User: The target is Avd, a diversity-generating retroelement protein from Chloroflexota, or possibly one domain of it: MQESPIFTRTYDLLRWLLAATRKFPREQRFVLAARVQDAAFDVQAAITAAAQDRSHTAEHLVAADVALALLRKHLLLCHDMALLSADQYRHASELTAEVGRLLGTWRKRAGGES

The starting antibody Fv is: VH: QVQLQESGPGLVKPSQTLSLTCSFSGFLLFLKILATGWIRQPSGKGLEWLAHINSKDKKYYNPSLKSRLTISKDTSKNQVSLKITSVTAADTAVYFCARIDDKVLIILSWGQGTLVTVSS VL: DIQMTQSTSSLSASVGDRVTITCRASQSISGEVNWYQQKPGKAVKLLIYWADNLLSGVPSRFSGSGSGTDYTLTISSLQQEDFATYFCQQGYSPSITFGQGTKLEIK

The predicted pose of the binder on its target:
């Protein structure tokens, strides 16, 4: 049995973000770092729900899309506040883009079964 | 078998109370708890949000209709209900159940809608 | 309440046309506009959220733009399946409001 790539890529994103945000100054760790971490975990929760709650897969995939977009907004703010370097922000953007591509593929499959 | 399903009376007389029920299906209730609400569309007209209730039982009502609206939730049955009191012909519409991310106020999914006619 | 105005109620176009649908808010809403597609017999669908975020899986011919009070939905090359009614919705205020809708019809 193969794991779906979206779960692996989301896990990779989470691991990277936890490491990167742990290095934030103390005052940002409890505010902006927490916001980034929460949005990333919301993506994971939503794709997990999409797999487990099959009667509402499409709804959960929309929730995942929105959570991923919110994560990107928080990452931009982290970059603007110099909490992420240009290289770190580019890498985070590549990770979120890969999750986004896989999410889009899944949404097309879920919507096309009719 | 698996979708947002609106249930309503079809026809209601003026001055009576209109009752609507939205039913969900699924087996992972705590993972799918978002806000559930109601939006209506009078024939040939636009969409009007009525109310929604979130997973913490906080209720939000359209201010222009608030005195006539009651939203409630039965989590054991996966149902959300709306009552509209003192109906008139202006309440004739298709009524949609909707799932709403109430943190960002985006409507994630819509039911097919149920027509309610108020005959005057 | 924040009023959302779609000044055009009906728009005729042909397959292949570029179509623009506008939406104006009664106050600045900081890009918190969502766009929906409604077809008879089908569930209403989200297309774009926060003015310009295309929902994954929606065709790339759809795009959104705008800021402050003025927002647009654009279809770059209209397809047969795009004939529908389009609604904007603000999410800035807890009192959710919609535009009146713009019906896109075959010319």
């Amino acid at each position: 049995m193969q794991e779906s790539p979206i779960f692996t890529r989301t896990y990779d994103l989470l691991r990277w973000l936890l490491a990167a945000t742990r290095k934030f100054p103390r005052e940002q760790r409890f505010v902006l770092a927490a916001r980034v971490q929460d949005a990333a975990f919301d993506v994971q929760a939503a794709i997990t729900a999409a797999a487990q709650d099959r009667s509402h897969t499409a709804e959960h995939l929309v929730a995942a899309d929105v959570a991923l977009a919110l994560l990107r907004k928080h990452l931009l703010l982290c970059h603007d506040m110099a909490l992420l370097s240009a290289d770190q922000y580019r890498h985070a953007s590549e990770l979120t883009a890969e999750v986004g591509r896989l999410l889009g593929t899944w949404r097309k499959r879920a919507g096309g079964e009719s | 078998q698996v979708q947002l399903q609106e249930s309503g009376p079809g026809l209601v007389k003026p001055s009576q109370t209109l009752s609507l029920t939205c039913s969900f299906s699924g087996f992972l209730l705590f993972l799918k708890i978002l806000a559930t609400g109601w939006i209506r569309q009078p024939s040939g007209k636009g969409l009007e949000w009525l109310a929604h209730i979130n997973s913490k039982d906080k209720k939000y009502y359209n201010p222009s209709l608030k005195s006539r609206l009651t939203i409630s939730k039965d989590t054991s049955k996966n149902q959300v209900s709306l009552k509209i009191t003192s109906v008139t012909a202006a309440d004739t519409a298709v009524y949609f159940c909707a799932r709403i991310d109430d943190k960002v106020l985006i409507i994630l999914s819509w039911g097919q809608g149920t027509l309610v006619t108020v005959s005057s | 309440d924040i009023q959302m105005t779609q000044s055009t109620s009906s728009l005729s176009a042909s397959v292949g046309d570029r179509v623009t649908i506008t939406c104006r808010a009664s106050q600045s809403i900081s890009g918190e506009v969502n766009w929906y597609q409604q077809k008879p017999g089908k569930a209403v669908k989200l297309l774009i959220y926060w003015a310009d975020n295309l929902l994954s899986g929606v065709p790339s011919r759809f795009s959104g733009s705008g800021s402050g009070t003025d927002y647009t939905l654009t279809i770059s090359s209209l397809q047969q399946e795009d004939f529908a009614t389009y609604f904007c919705q603000q999410g800035y205020s807890p009192s959710i409001t919609f535009g009146q809708g713009t019906k896109l019809e075959i010319k």

Where is the site?

Expert: It is a mostly helical surface where the target's nonpolar Val62, Val66, Ala69 and Leu70 lie among charged residues such as Asp42, Glu59, Asp65 and Arg107. All structures and binding outcomes here are computed, with no experiment behind them. HC and LC denote the antibody's heavy and light chains, and each chain is numbered sequentially. The starting Fv has no reliable placement on the target.

User: How does a candidate with HC L108Y, LC Y49H and LC S56H fare?

Expert: It is predicted to bind more weakly, so the start remains the incumbent. The mutations lie in CDR-H3, the LC framework and CDR-L2, respectively. Neither design docks convincingly, so contacts cannot explain the difference.

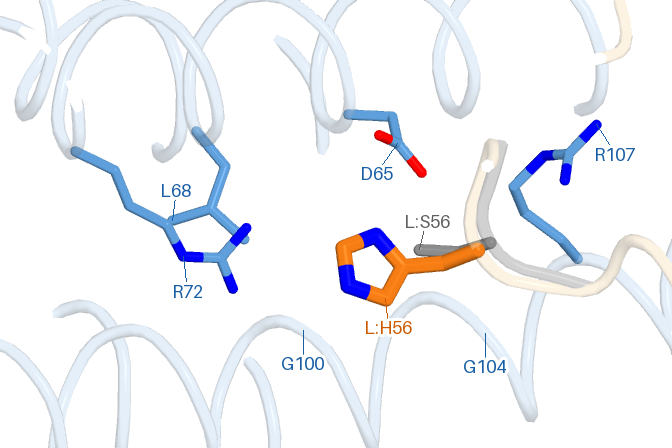
LC S56H is shown with the old side chain gray, the new one orange, and target residues including Asp65 and Arg107 blue. Each close-up shows one of several predicted models, with close polar atoms joined by dashes; the discussion ignores those that don't recur across predictions.

User: What about HC F30L with LC V33L?

Expert: The pair is predicted to strengthen binding and is carried forward. A defined pose appears, with HC Leu30 in CDR-H1 against target His56, Glu59 and His60, while LC Leu33 in CDR-L1 makes no lasting contact. Leucine may fit there more easily than a phenyl ring, but neither mutation is tested alone.

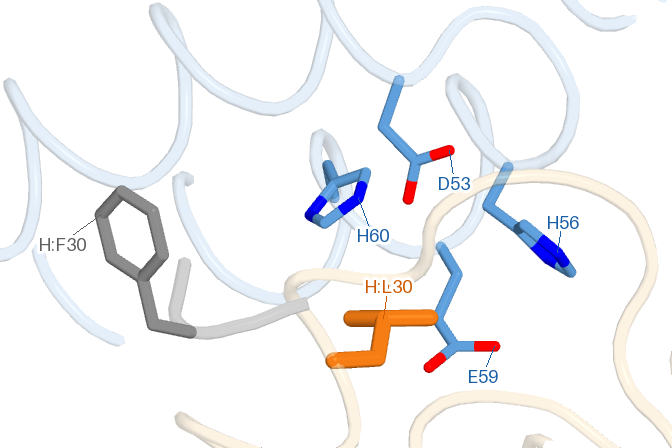
HC F30L appears near target His56, Glu59 and His60, with the old binder laid onto the new pose.

User: And HC K103W?

Expert: This is predicted to weaken binding greatly, and the incumbent stays. HC Lys103 in CDR-H3 has no steady target partner, yet with tryptophan the pose becomes uncertain. The contacts do not say why.

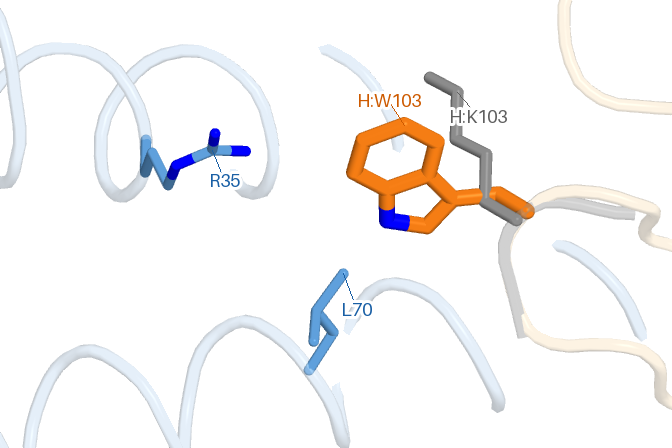
HC K103W is drawn with target Arg35 and Leu70.

User: What does HC R99W do?

Expert: The candidate is predicted to bind more weakly and is dropped. HC Arg99 in CDR-H3 forms a salt bridge with target Glu59. Neutral tryptophan cannot replace that charge pairing, which may be why no dependable pose remains.

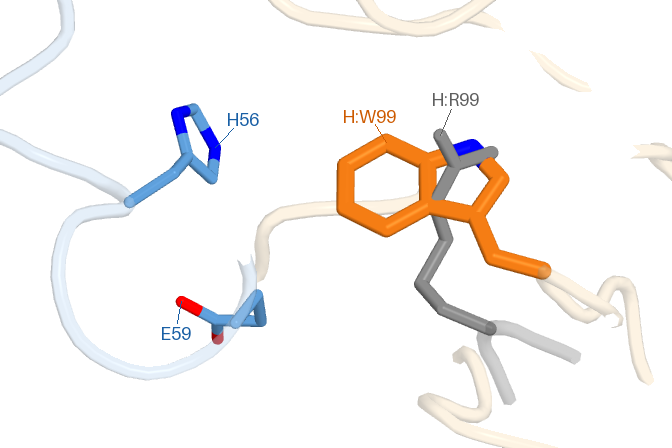
HC R99W is shown beside target His56 and Glu59.

User: How about HC F27K, LC N53F and LC S56Q?

Expert: Together they are predicted to weaken binding sharply, so none is kept. In the incumbent's CDR-L2, LC Ser56 hydrogen-bonds with target Asp65 and Arg107, and LC Asn53 grazes target Ala69. HC Phe27 in CDR-H1 just reaches target Asp53. The candidate cannot be placed reliably; the longer glutamine might disrupt serine's bonds, though any of the mutations could contribute.

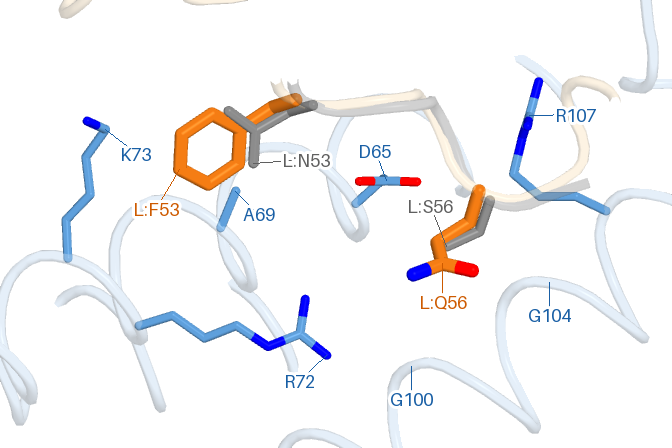
LC S56Q and LC N53F appear with target residues including Asp65, Ala69 and Arg107.

User: What happens with HC I33S, HC K58E and LC S30K?

Expert: This candidate is predicted to bind more tightly and becomes the incumbent. These positions, in CDR-H1, CDR-H2 and CDR-L1, have no persistent target contact before or after. Elsewhere, HC Ser25 gains a hydrogen bond to target Asp53 and HC Phe27 settles against target Ala49 and Asp53, while HC Leu30 loses its packing with target His60. The benefit seems indirect and cannot be assigned to one mutation.

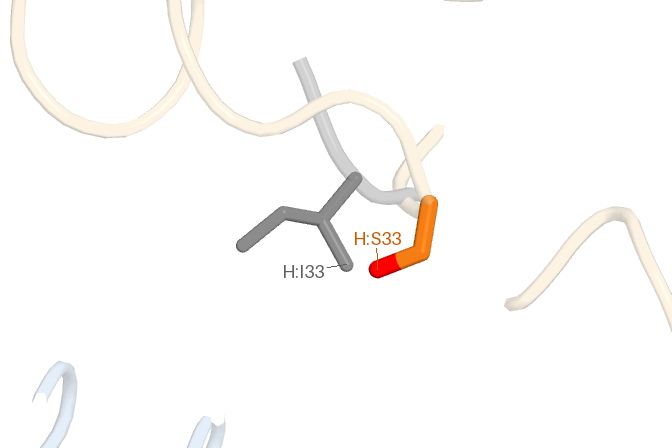
HC I33S is shown with no target residue close enough to draw.

User: And HC L31I with LC N53R?

Expert: Binding is predicted to weaken substantially, so the incumbent stands. HC Leu31 in CDR-H1 rests against target His60, and LC Asn53 brushes target Ala69. The candidate has no clear pose, perhaps because isoleucine branches nearer the backbone or because arginine adds bulk and charge.

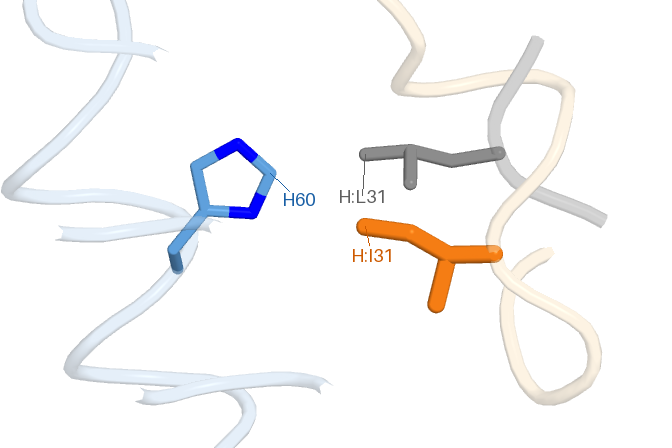
HC L31I is drawn with target His60.

User: What about HC K103W, LC D52S and LC P94I?

Expert: The candidate is predicted to bind far more weakly and is discarded. HC Lys103 now forms a salt bridge with target Asp42, whereas LC Asp52 in CDR-L2 and LC Pro94 in CDR-L3 lack stable contacts. Removing the bridge may help unsettle the pose, but HC K103W also fares badly in the earlier design without it, so that explanation is incomplete.

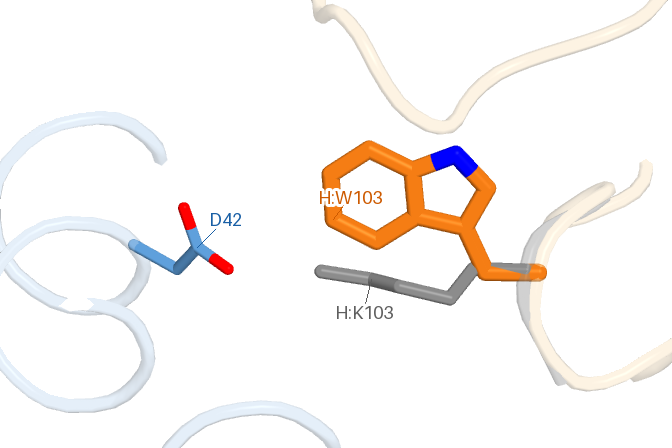
HC K103W appears near target Asp42, with the candidate laid onto the earlier design's pose.

User: How do HC F27K and LC Y49K fare?

Expert: They are predicted to weaken binding severely, and neither is retained. HC Phe27 lies against target Ala49, Gln52 and Asp53. The framework residue LC Tyr49 hydrogen-bonds to target Asp65 and covers target Val66 and Ala69. Flexible, charged lysines probably replace these aromatic surfaces poorly, and the docking becomes unreliable, although the two effects cannot be separated.

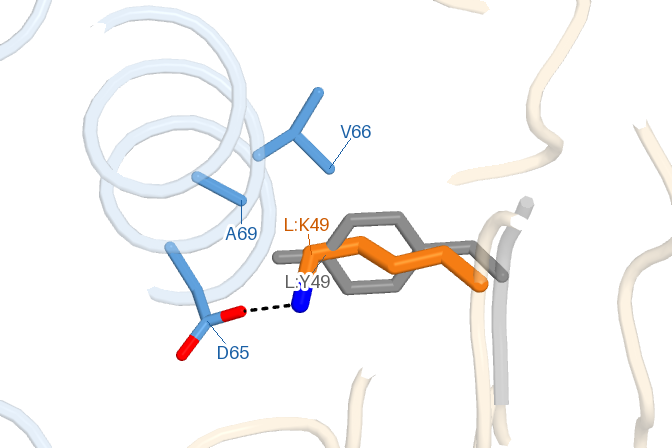
LC Y49K is shown with target Asp65, Val66 and Ala69.

User: What of LC N53D with LC L55W?

Expert: This candidate is predicted to bind much more weakly, leaving the incumbent in place. LC Leu55 in CDR-L2 nestles among target Val62, Asp65 and Arg107, while LC Asn53 only skims target Ala69. No trustworthy pose survives. Tryptophan may be too large, or the new aspartate may be repelled by target Asp65.

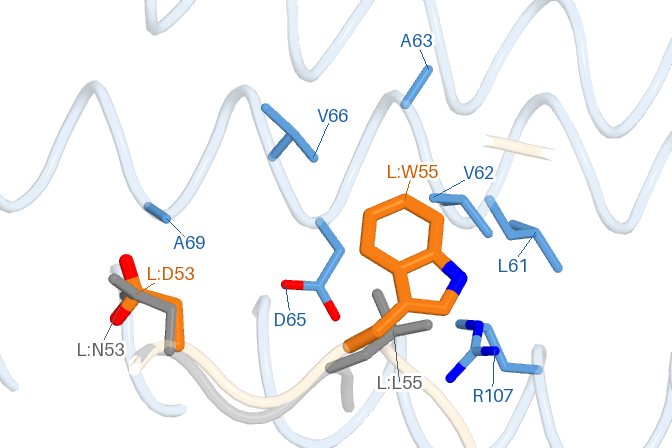
LC L55W and LC N53D are laid onto the earlier design's pose, near target Val62, Asp65, Ala69 and Arg107.

User: And HC L28F, HC L34A and LC S93T?

Expert: These are predicted to strengthen binding, and all are carried forward. In CDR-H1, HC Leu28 contacts target His56 and Glu59, whereas phenylalanine meets target His56 and His60, plausible partners for an aromatic ring. HC Ala34 gives up leucine's marginal contact with target Glu59, and LC position 93 in CDR-L3 stays unengaged.

HC Leu31 also moves from target His60 to target Asp42, Ala45 and Ala46. The HC Lys103 salt bridge is lost, as is a backbone hydrogen bond between HC Ser25 and target His56. Better loop packing may outweigh those losses, but no mutation earns the credit alone.

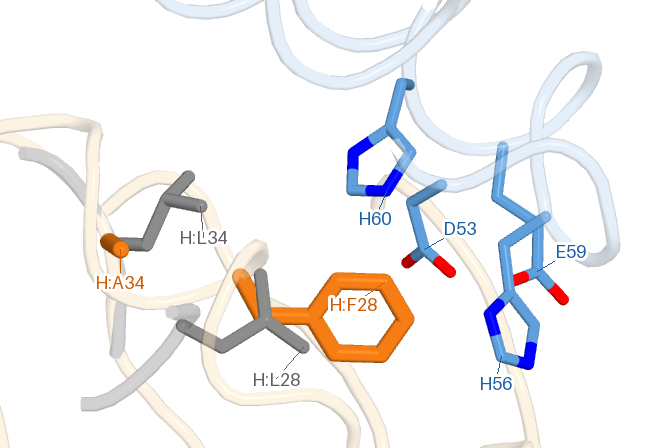
HC L28F and HC L34A appear with target His56, Glu59 and His60, the old binder laid onto the new pose.

User: What does LC L55R do?

Expert: It is predicted to weaken binding and is not kept. Arginine trades leucine's contacts with target Val62, Asp65 and Arg107 for target Ala58, and the pose shifts. HC Val104 and LC Tyr49 gain packing, but HC Ser25 loses its bond to target Asp53, and HC Leu31 leaves target Asp42 and Ala45. This suggests that a compact nonpolar side chain suits the position.

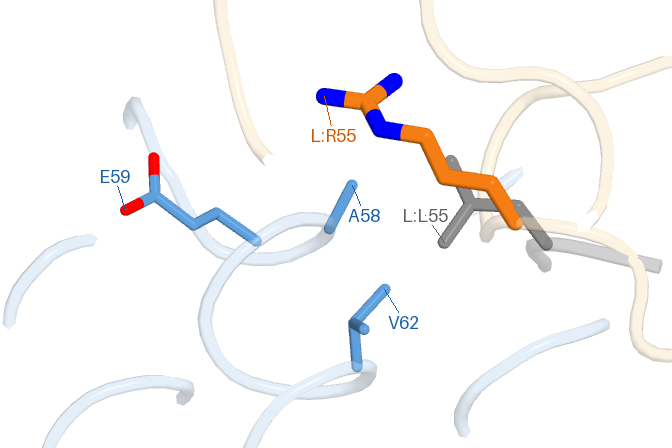
LC L55R is drawn with target Ala58, Glu59 and Val62, the old binder laid onto the new pose.

User: How about HC D101N?

Expert: The candidate is predicted to bind more tightly and takes over as the incumbent. HC Asp101 in CDR-H3 hardly reaches target Val66, whereas asparagine packs against it. The side chains are similar in size, so the likely advantage is that a neutral amide sheds water more readily beside a nonpolar surface.

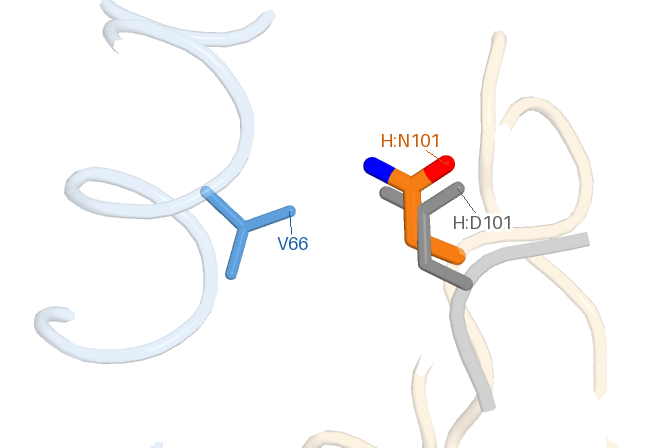
HC D101N is shown beside target Val66.

User: And HC L29E with HC K103W?

Expert: Predicted binding is essentially unchanged, so the incumbent stays. HC position 29 in CDR-H1 has no steady contact either way. HC Lys103 leans on target Leu70, and tryptophan extends that packing to target Asp38 and Asp42. LC Ser56 gains a backbone hydrogen bond to target Asp65 but loses packing with target Arg107. The intervening mutations, or HC L29E itself, may make tryptophan tolerable here.

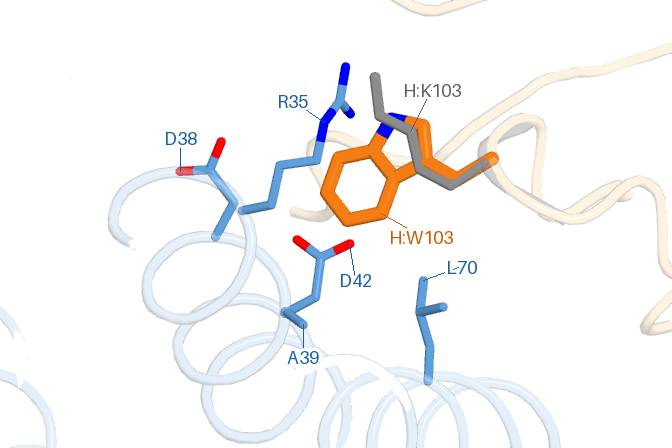
HC K103W appears with target residues including Asp38, Asp42 and Leu70.

User: What about HC K32N, LC L55Y and LC S56E?

Expert: They are predicted to weaken binding greatly and are dropped. In the incumbent, HC Lys32 in CDR-H1 makes a backbone hydrogen bond to target Asp42, LC Leu55 meets target Val62, Asp65 and Arg107, and LC Ser56 bonds and packs with that arginine. The candidate's placement is uncertain. Larger side chains may crowd CDR-L2, though the HC mutation could also matter.

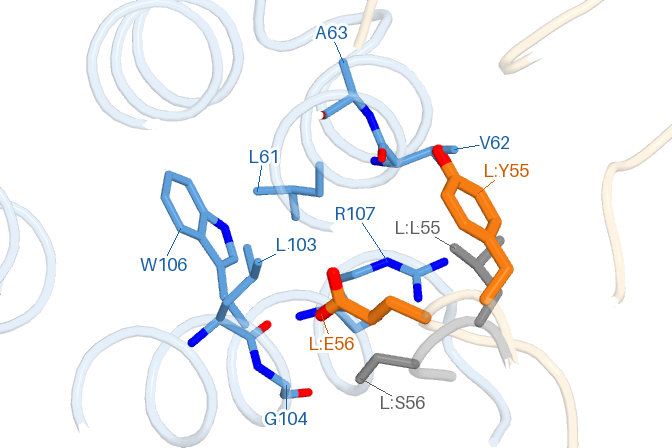
LC S56E and LC L55Y are laid onto the earlier design's pose, near target Val62, Gly104 and Arg107.

User: Which design is best overall?

Expert: The incumbent carrying HC L28F, F30L, I33S, L34A, K58E and D101N, with LC S30K, V33L and S93T. It has a confidently modelled interface and is predicted to bind far more tightly than the start.

Its sequence is: VH: QVQLQESGPGLVKPSQTLSLTCSFSGFFLLLKSAATGWIRQPSGKGLEWLAHINSKDEKYYNPSLKSRLTISKDTSKNQVSLKITSVTAADTAVYFCARINDKVLIILSWGQGTLVTVSS VL: DIQMTQSTSSLSASVGDRVTITCRASQSIKGELNWYQQKPGKAVKLLIYWADNLLSGVPSRFSGSGSGTDYTLTISSLQQEDFATYFCQQGYTPSITFGQGTKLEIK

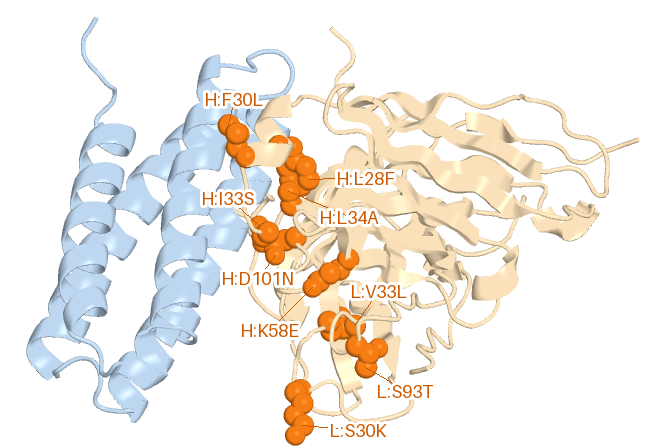
The whole complex shows the target in pale blue, the binder in pale orange, and side chains that differ from the start as orange spheres.

User: What does this target want from a binder?

Expert: The predictions favor largely uncharged cover for the target's nonpolar patch. HC Asn101, Ile106 and Leu108 meet target Val66, HC Val104 meets target Leu70, and the aromatic LC Tyr49 and Trp50 lie over target Ala69. Alongside, they favor a compact hydrophobe at LC Leu55 and a small residue at LC Ser56, next to target Arg107.

In CDR-H1, aromatic HC Phe27 and aliphatic HC Leu31 cover target alanines. Polar partners complete the interface: HC Arg99 pairs with target Glu59, HC Ser25 with target Asp53, HC Gln3 with target His56, and HC Lys32 and Ser33 with target Asp42.

Single mutations argue against a negative charge at HC 101, tryptophan at HC 99 and arginine at LC 55, while tryptophan at HC 103 appears neutral at best. With less certainty, because the mutations come in groups, the predictions also disfavor lysine at HC 27 or LC 49 and bulkier residues at LC 55 and 56.